The target is an N-acetyltransferase domain-containing protein from Flavobacteriales, and the sequence shown may be one domain of it. Enzymes of this broad class move an acetyl group from acetyl-CoA onto an amine. The binder is a nanobody, a single antibody domain that reaches its target mainly through three loops, CDR1, CDR2 and CDR3. Residues in both chains are numbered sequentially along the sequence shown, not by an antibody scheme.

Target sequence: MIYLRNLTIDDFDYLNSVENNKSFWKYSYQNKNYSKEDLIKFIYDSQLPLEQTNQIRFVICKTETDEPLGFIDLFEINFTKSQAGISILISNSENRSRGYGKLSVKKICEYARKELKIKNLYCNISIDNILSLNFFKSVGFKEISKNNNLYVSSIDNHQESIIQMKCI

Starting nanobody: QVQLQESGGGLVQPGGSLRLSCAASGFPFSSHVLRWYRQAPGEEREFVAFINKDGDDINYADSVKGRFTISRDNGKNTLYLQMNSLKPEDTAVYFCVASLTPKKKSWGQGTQVTVSS

Folding the sequences together gives this model.
Amino acid sequence: MIYLRNLTIDDFDYLNSVENNKSFWKYSYQNKNYSKEDLIKFIYDSQLPLEQTNQIRFVICKTETDEPLGFIDLFEINFTKSQAGISILISNSENRSRGYGKLSVKKICEYARKELKIKNLYCNISIDNILSLNFFKSVGFKEISKNNNLYVSSIDNHQESIIQMKCI
Amino acid sequence: QVQLQESGGGLVQPGGSLRLSCAASGFPFSSHVLRWYRQAPGEEREFVAFINKDGDDINYADSVKGRFTISRDNGKNTLYLQMNSLKPEDTAVYFCVASLTPKKKSWGQGTQVTVSS
């Protein structure tokens, strides 16, 4: 079982270890390490009022041990359109087949619906990221549209298929 | 100074019930997740139950699900464990645990529960 909690400054070492792990850069804009200052700023910005930032990052934790398992985010939160983007990262490959991702999506959907009154969650997944595409399909997301732009793994012009889904 | 004090342990027959309490002080109790752990002689500590700060997200070890109930009273800074249908394998020292930071936990001294005929 897992629970979600807010990102805090006490998470700096964990955030640093995940964000500067090159194995996660394949499907991101990242091509160099984040500095200490970059990560500290990200943590403090994550604590600003949600209505100001329109985003929130949760730390996924084991209920048994508090072990951090990854992050799950709402981003581009739009209260007027009742929609938000969702992204998830499970930081250890040994944990990725244990259902933690599905549980995390369930919990963030409940949070979005009950606390934020957000009806529609979407994700933007690179066409080449088959694992993420299959994961989001397995939790009830369906492909709504596909943009046939070339996927570029540099920080330049990254483009992805957009999947628009409802919380289950 | 952070303090966690368990009470309510004792000797009980199989099928019996006990209610454990954990009185907490020295930290903002209502802002922290809480757990019960137990340790049988010669064994590693084992997770028993979890409760979040508001009491609306609860999880149990499979071995106690349906028999044990975790609860908290944030007005009294107290964590509870209601243990029903006790079995000899529930015999252990039970610990109250608060996660003060991602890296720092505070543990109580424990209370002994013995289930024996």

The site combines several kinds of surface. The target's first strand, with M1 just ahead of it, runs from I2 to N6, and beside it lies the loop T63 to D66. Acidic D10, D11 and D13 sit at one side, and a helix carrying K107, Y111 and E115 at another. In the starting model, the binder's V33 and F50 pack on the target's Y3, and R35 pairs with D66. D57 pairs with K107 and K103 with D13, while T101 and P102 rest on D10.

Structures here are modelled, and every verdict on binding comes from computed interface scores rather than from experiments. Each design below is judged against the baseline, the best design so far, which at first is the starting nanobody.

### K103T in CDR3

What happens when K103, a charged residue in CDR3, becomes the smaller, neutral threonine?

The K103T swap is predicted to leave the stability of the complex about the same, so the baseline stays. K103 forms a salt bridge with the target's D13, and T103 makes no steady contact. Losing a charge pair would often cost something; here it may be too marginal to matter.

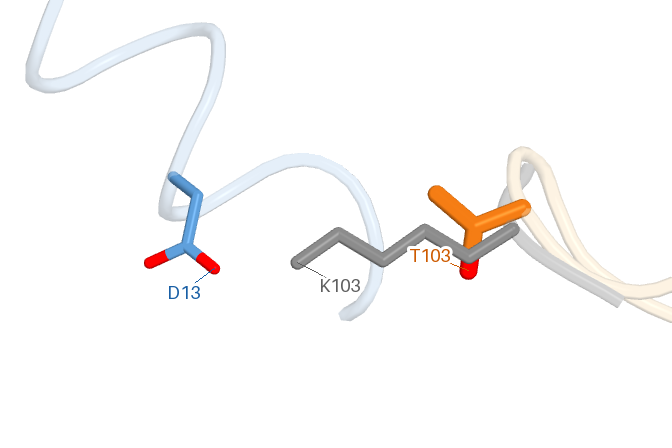
Close-up of K103T, with the old side chain in gray, the new one in orange and the target's D13 in blue. Here and below, any dashes link polar atoms that lie close in one sampled model; a bond that most other predictions lack is treated as absent in the text.

### P102R in CDR3

One position earlier in the same loop, P102 gives way to arginine. Does the long, positive side chain help?

The P102R swap is predicted to destabilize the complex, and the baseline is kept. P102 packs on the target's D10. Arginine's charge should suit this acidic neighborhood, yet the model doesn't place the new design with confidence, so its contacts can't explain the loss.

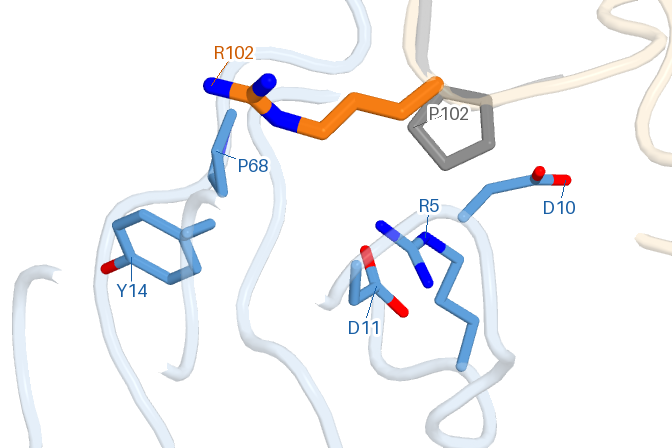
Close-up of P102R, with the target's R5, D10, D11, Y14 and P68 drawn.

### F50I in CDR2

F50 lies in CDR2. Can isoleucine, also nonpolar but without an aromatic ring, take its place?

By prediction, F50I destabilizes the complex, so F50 remains in the baseline. The phenylalanine packs on the target's Y3 and T63. No trustworthy placement emerges for the isoleucine version, but the loss of the flat aromatic ring next to Y3 is a plausible reason.

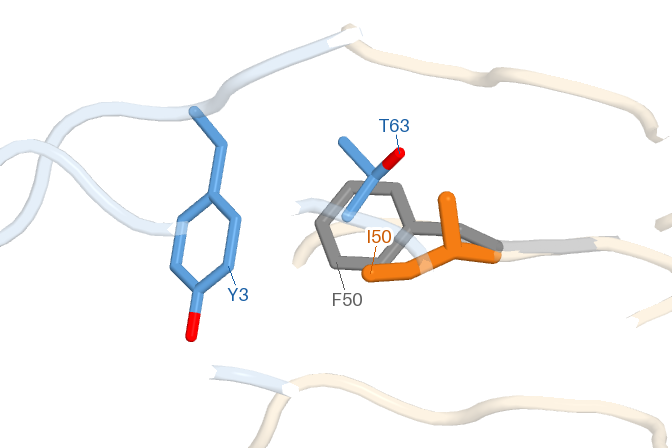
Close-up of F50I, the variant laid onto the earlier design's pose, with the target's Y3 and T63 drawn.

### N59F in CDR2

At the far end of CDR2, the polar N59 is exchanged for a large aromatic residue, phenylalanine. Is bulk welcome here?

This swap is predicted to destabilize the complex, and the baseline doesn't change. N59 packs on the target's M1 and T63. The pose of the F59 design is uncertain, though phenylalanine's size and lack of polar groups may both count against it.

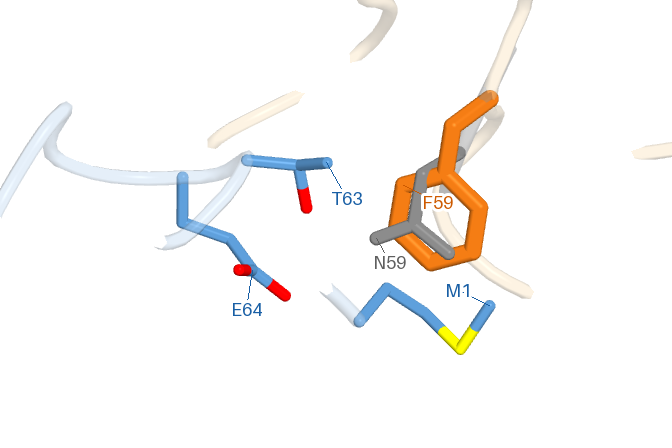
Close-up of N59F, with the target's M1, T63 and E64 drawn.

### N59Q in CDR2

Now the same N59 becomes glutamine, which keeps the amide group and adds one carbon to the side chain. What does the extra length do?

N59Q is predicted to stabilize the complex strongly, and it becomes the new baseline. Q59 still packs on the target's M1 and T63, and it adds a hydrogen bond to the backbone of I2 and another to T63. The likely reason is that the longer side chain brings its polar end within reach of these partners.

Other contacts move too. The binder's F47 now packs on the target's M1 and T63, while R35 no longer packs on E64. D56 ends up near the target's E115, a pairing of like charges that is probably unhelpful.

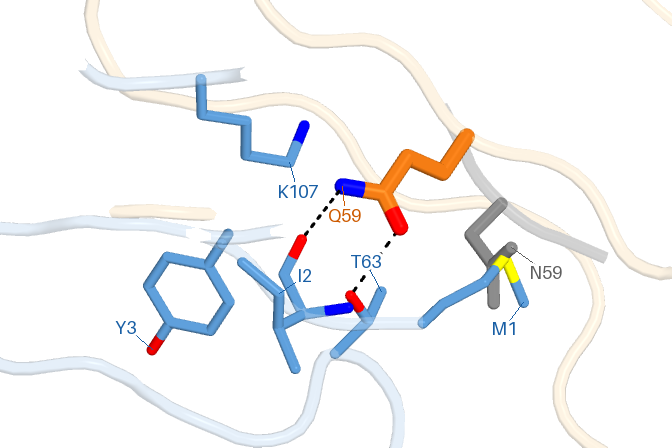
Close-up of N59Q, with the target's M1, I2, Y3, T63 and K107 drawn.

### I58T in CDR2 with K105A in CDR3

Two swaps arrive together: I58 becomes threonine, and K105 becomes alanine. How does the pair fare?

Together they are predicted to destabilize the complex, and neither is carried forward. Residue 58 has no steady target contact before or after. K105, in contrast, hydrogen-bonds to the backbone of the target's T65 and forms a salt bridge with D66, and A105 does neither. Losing that positive charge beside D66 may explain the result, but the swaps aren't separated, so I58T can't be cleared.

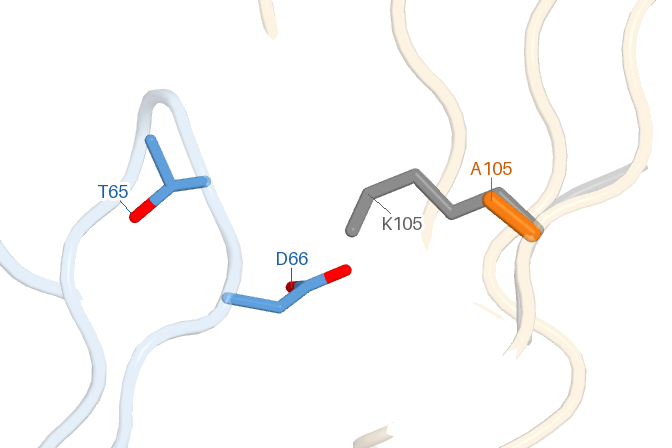
Close-up of K105A, with the target's T65 and D66 drawn.

### D57E in CDR2 with K105S in CDR3

Here D57 becomes glutamate, which keeps the negative charge, while K105 becomes serine. Does the complex tolerate both?

The combination is predicted to destabilize it, so the baseline holds. E57 keeps the salt bridge that D57 makes with the target's K107. At 105, the lysine's salt bridge with D66 and its hydrogen bond to the backbone of T65 disappear, leaving S105 with only a faint contact to D66. The missing lysine charge is again a reasonable suspect, though the two swaps can't be told apart.

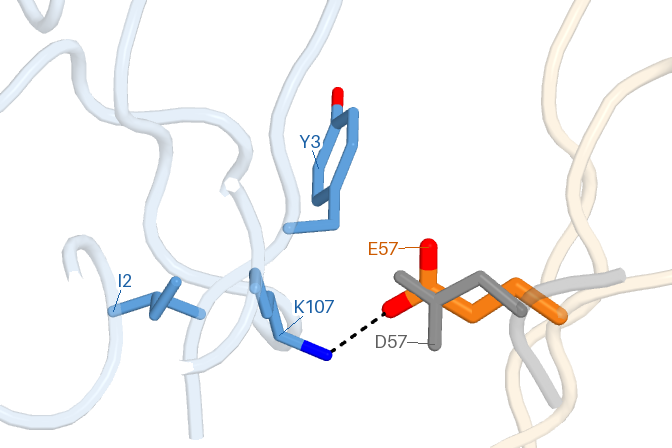
Close-up of D57E, with the target's I2, Y3 and K107 drawn.

### F50G in CDR2

F50 is tested again, this time with glycine, which has no side chain beyond a hydrogen. How much does the position matter?

F50G is predicted to destabilize the complex strongly, and F50 stays in the baseline. Glycine has nothing with which to replace the phenylalanine's packing on the target's Y3 and T63. The model is unsure where this design sits, but loss of the nonpolar side chain probably accounts for much of the damage.

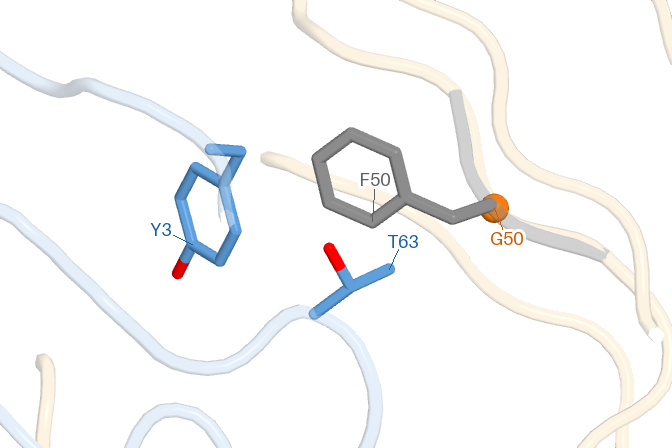
Close-up of F50G, the variant laid onto the earlier design's pose, with the target's Y3 and T63 drawn.

### N52Q with D54I in CDR2

Two CDR2 residues change at once: N52 becomes the longer glutamine, and charged D54 becomes nonpolar isoleucine. What comes of it?

The pair is predicted to stabilize the complex, and both swaps enter the baseline. Neither original residue has a steady target contact. Q52 gains a hydrogen bond to the backbone of the target's L4, and I54 packs on R5, F58 and Y111. A nonpolar side chain plausibly suits the aromatic F58 and Y111 better than a charged one, but the gain belongs to the pair, because neither swap is tried alone.

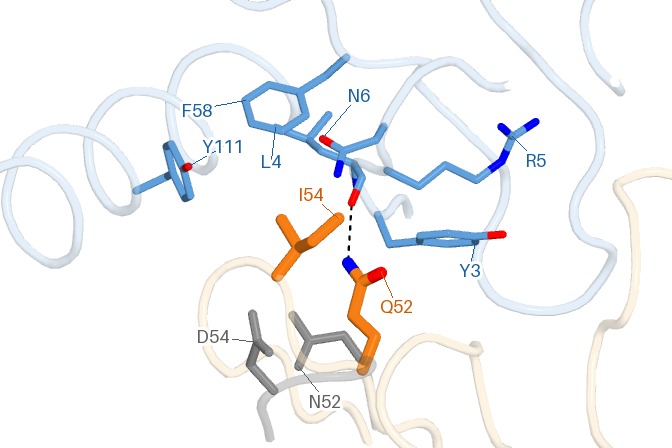
Close-up of N52Q and D54I, the old binder laid onto the new pose, with the target's Y3, L4, R5, N6, F58 and Y111 drawn.

### P28T in CDR1

In CDR1, P28 becomes threonine, a small polar residue. Does the interface notice?

P28T is predicted to make little difference to stability, and the baseline is unchanged. Neither P28 nor T28 has a steady contact with the target, which fits a position that simply sits outside the interface.

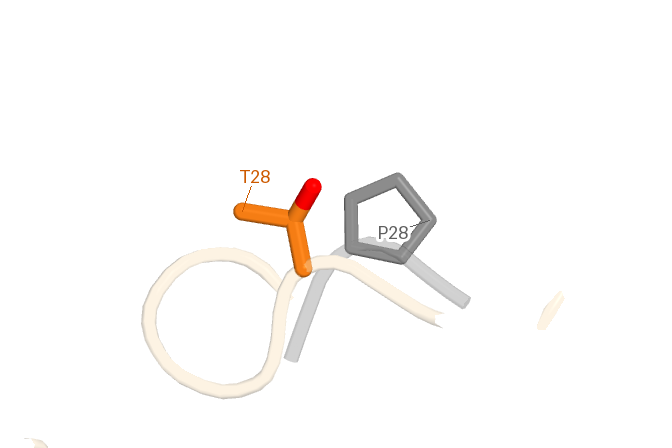
Close-up of P28T, where no target residue is close enough to be drawn.

### R35K in CDR1

R35, also in CDR1, becomes lysine, so one positive side chain replaces another. Is the exchange neutral?

It isn't: R35K is predicted to stabilize the complex, and K35 joins the baseline. Yet the contacts at this position look alike before and after, with a hydrogen bond to the backbone of the target's T63 and a salt bridge with D66. Elsewhere, the binder's K105 now also packs on D66. That is a modest change, and the contacts don't fully explain the gain.

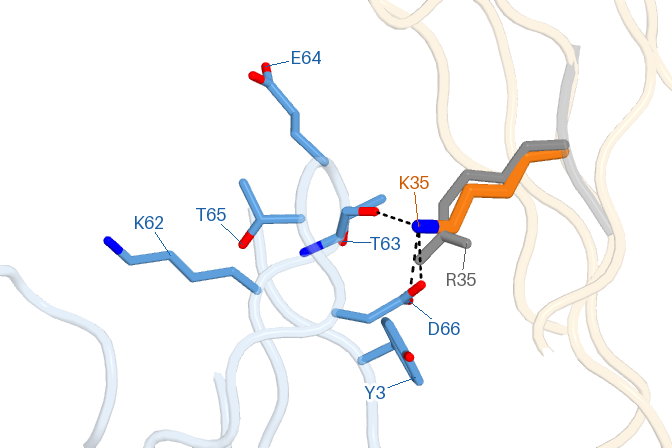
Close-up of R35K, with the target's Y3, K62, T63, E64, T65 and D66 drawn.

### S31K in CDR1

S31 becomes lysine, adding a positive charge to CDR1. Does it find an acidic partner?

The swap is predicted to leave stability about where it was, and S31 remains in the baseline. No steady target contact exists with either residue. A charge probably helps little when nothing opposite is close enough to meet it.

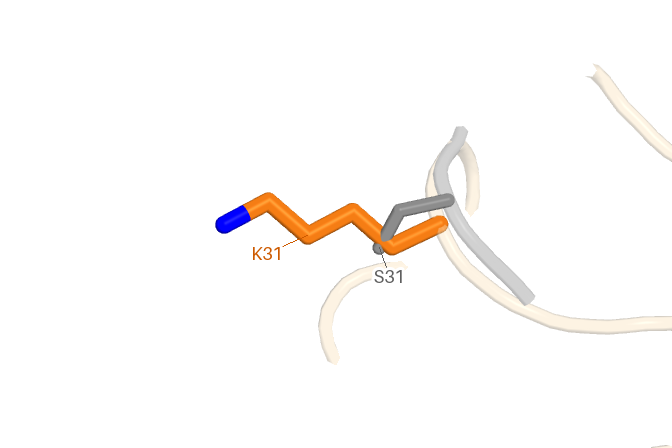
Close-up of S31K, where no target residue is close enough to be drawn.

### I54Y in CDR2 with K105M in CDR3

I54 becomes tyrosine, larger and aromatic, and K105 becomes methionine, long but uncharged. Can size make up for what is replaced?

Apparently not: the pair is predicted to destabilize the complex, and the baseline stands. I54 packs on the target's R5, F58 and Y111, whereas Y54 holds no steady contact. M105 packs on T65 and D66 but can't keep the lysine's salt bridge with D66. The binder's K53 gains a hydrogen bond to N6, evidently too little to compensate. Either swap, or both, could be responsible.

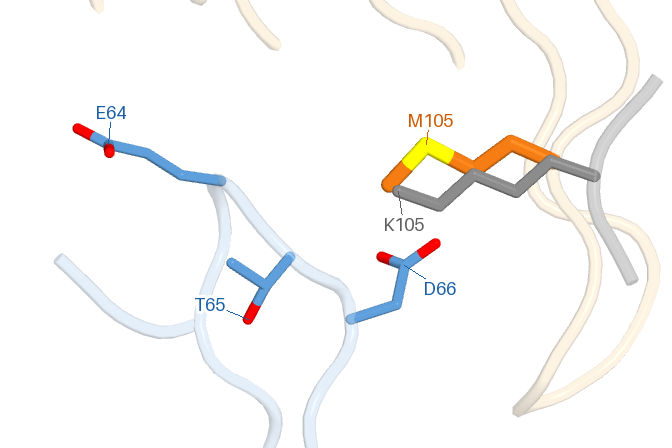
Close-up of K105M, with the target's E64, T65 and D66 drawn.

### Q59N in CDR2

With the rest of the interface now altered, Q59 goes back to the shorter asparagine. Does the glutamine still matter?

Q59N is predicted to destabilize the complex strongly, so Q59 is retained. In the baseline, Q59 packs on the target's M1 and T63, and it hydrogen-bonds to T63 and to the backbone of I2. The asparagine design has no reliable pose, but a side chain one carbon shorter may fail to reach the same partners.

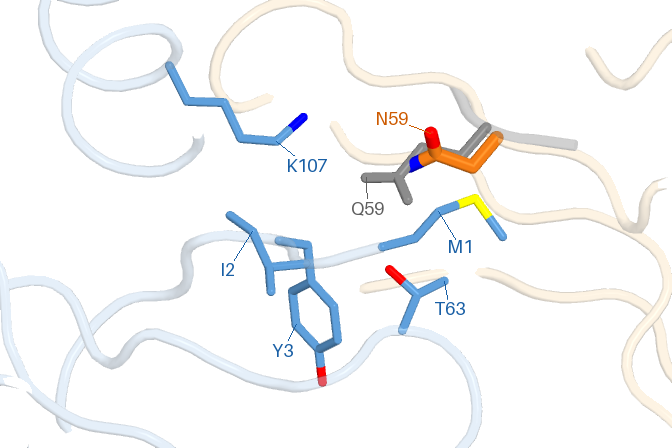
Close-up of Q59N, with the target's M1, I2, Y3, T63 and K107 drawn.

### V33P in CDR1 with P102A in CDR3

V33 becomes proline while P102 becomes alanine. Where does this exchange leave the complex?

It is predicted to be about as stable as before, and the baseline is kept. P33 still packs on the target's Y3, and A102 packs on D10 and D11. The binder's T101 gains a hydrogen bond to D10, and K103 packs there too, but I54 loses its packing on R5, F58 and Y111. These gains and losses may offset one another; what each swap does alone remains unknown.

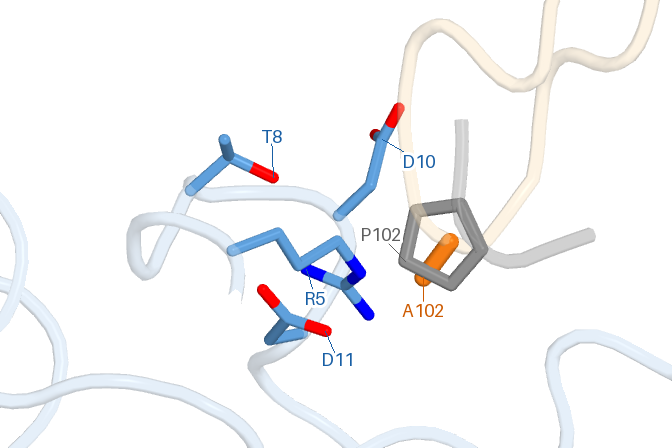
Close-up of P102A, with the target's R5, T8, D10 and D11 drawn.

### Q59F in CDR2

Finally, Q59 becomes phenylalanine. Could an aromatic residue work now that its neighbors have changed?

Q59F is predicted to destabilize the complex strongly, and the baseline is unchanged. The glutamine's hydrogen bonds to T63 and the backbone of I2 can't be made by a phenylalanine side chain, which has no polar group. That probably contributes, although the new pose is too uncertain to show what replaces them.

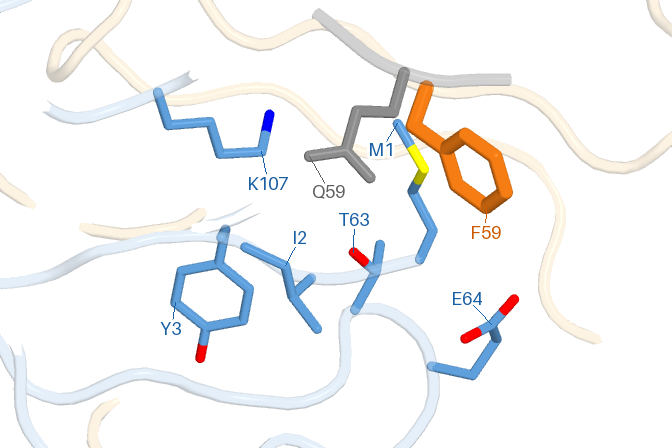
Close-up of Q59F, with the target's M1, I2, Y3, T63, E64 and K107 drawn.

The best design overall is therefore the one that carries N59Q, N52Q, D54I and R35K. It is predicted to form a much more stable complex than the starting nanobody, with moderate confidence in the modelled interface.

Final nanobody: QVQLQESGGGLVQPGGSLRLSCAASGFPFSSHVLKWYRQAPGEEREFVAFIQKIGDDIQYADSVKGRFTISRDNGKNTLYLQMNSLKPEDTAVYFCVASLTPKKKSWGQGTQVTVSS

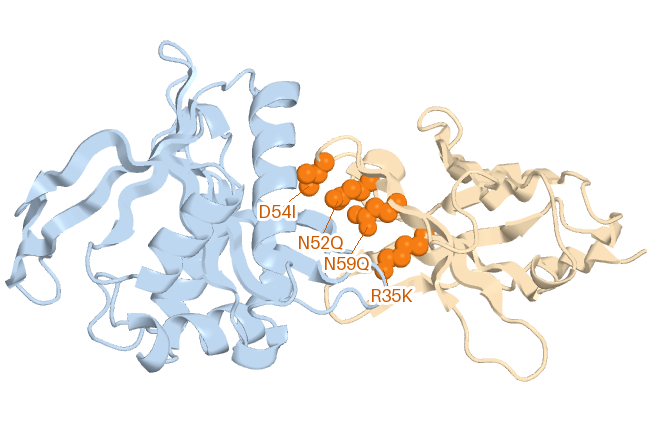
The whole final complex, with the target in pale blue, the binder in pale orange and the side chains that differ from the start as orange spheres.

### What this target wants from a binder

The predictions favor a CDR2 that lies against the target's first strand and the loop at T63. Position 59 wants a polar side chain of glutamine's length: asparagine is predicted to be weaker, and phenylalanine fails in both settings tried. Position 50 wants an aromatic residue for Y3 and T63, since isoleucine and glycine both cost stability.

Q52 and I54 are favored as a pair, the first for the backbone of L4 and the second for the nonpolar surface of F58 and Y111. Tyrosine at 54 looks unpromising, though it was tested only alongside K105M.

Near D66, positive charge suits the site. Lysine is preferred over arginine at 35, for reasons the contacts leave open. Lysine at 105 also seems worth keeping: alanine, serine and methionine all accompany a predicted loss, but always with a second swap.

Not every contact deserves protection. The K103 salt bridge with D13 appears dispensable, and positions 28 and 31 tolerate the swaps tried. At 102, arginine is best avoided despite the acidic surroundings, while alanine is tolerated in company with V33P. An acidic residue at 57 can pair with K107, but glutamate there was never tested alone. D56, close to the like-charged E115, is an untested spot where a neutral or positive residue might be worth trying.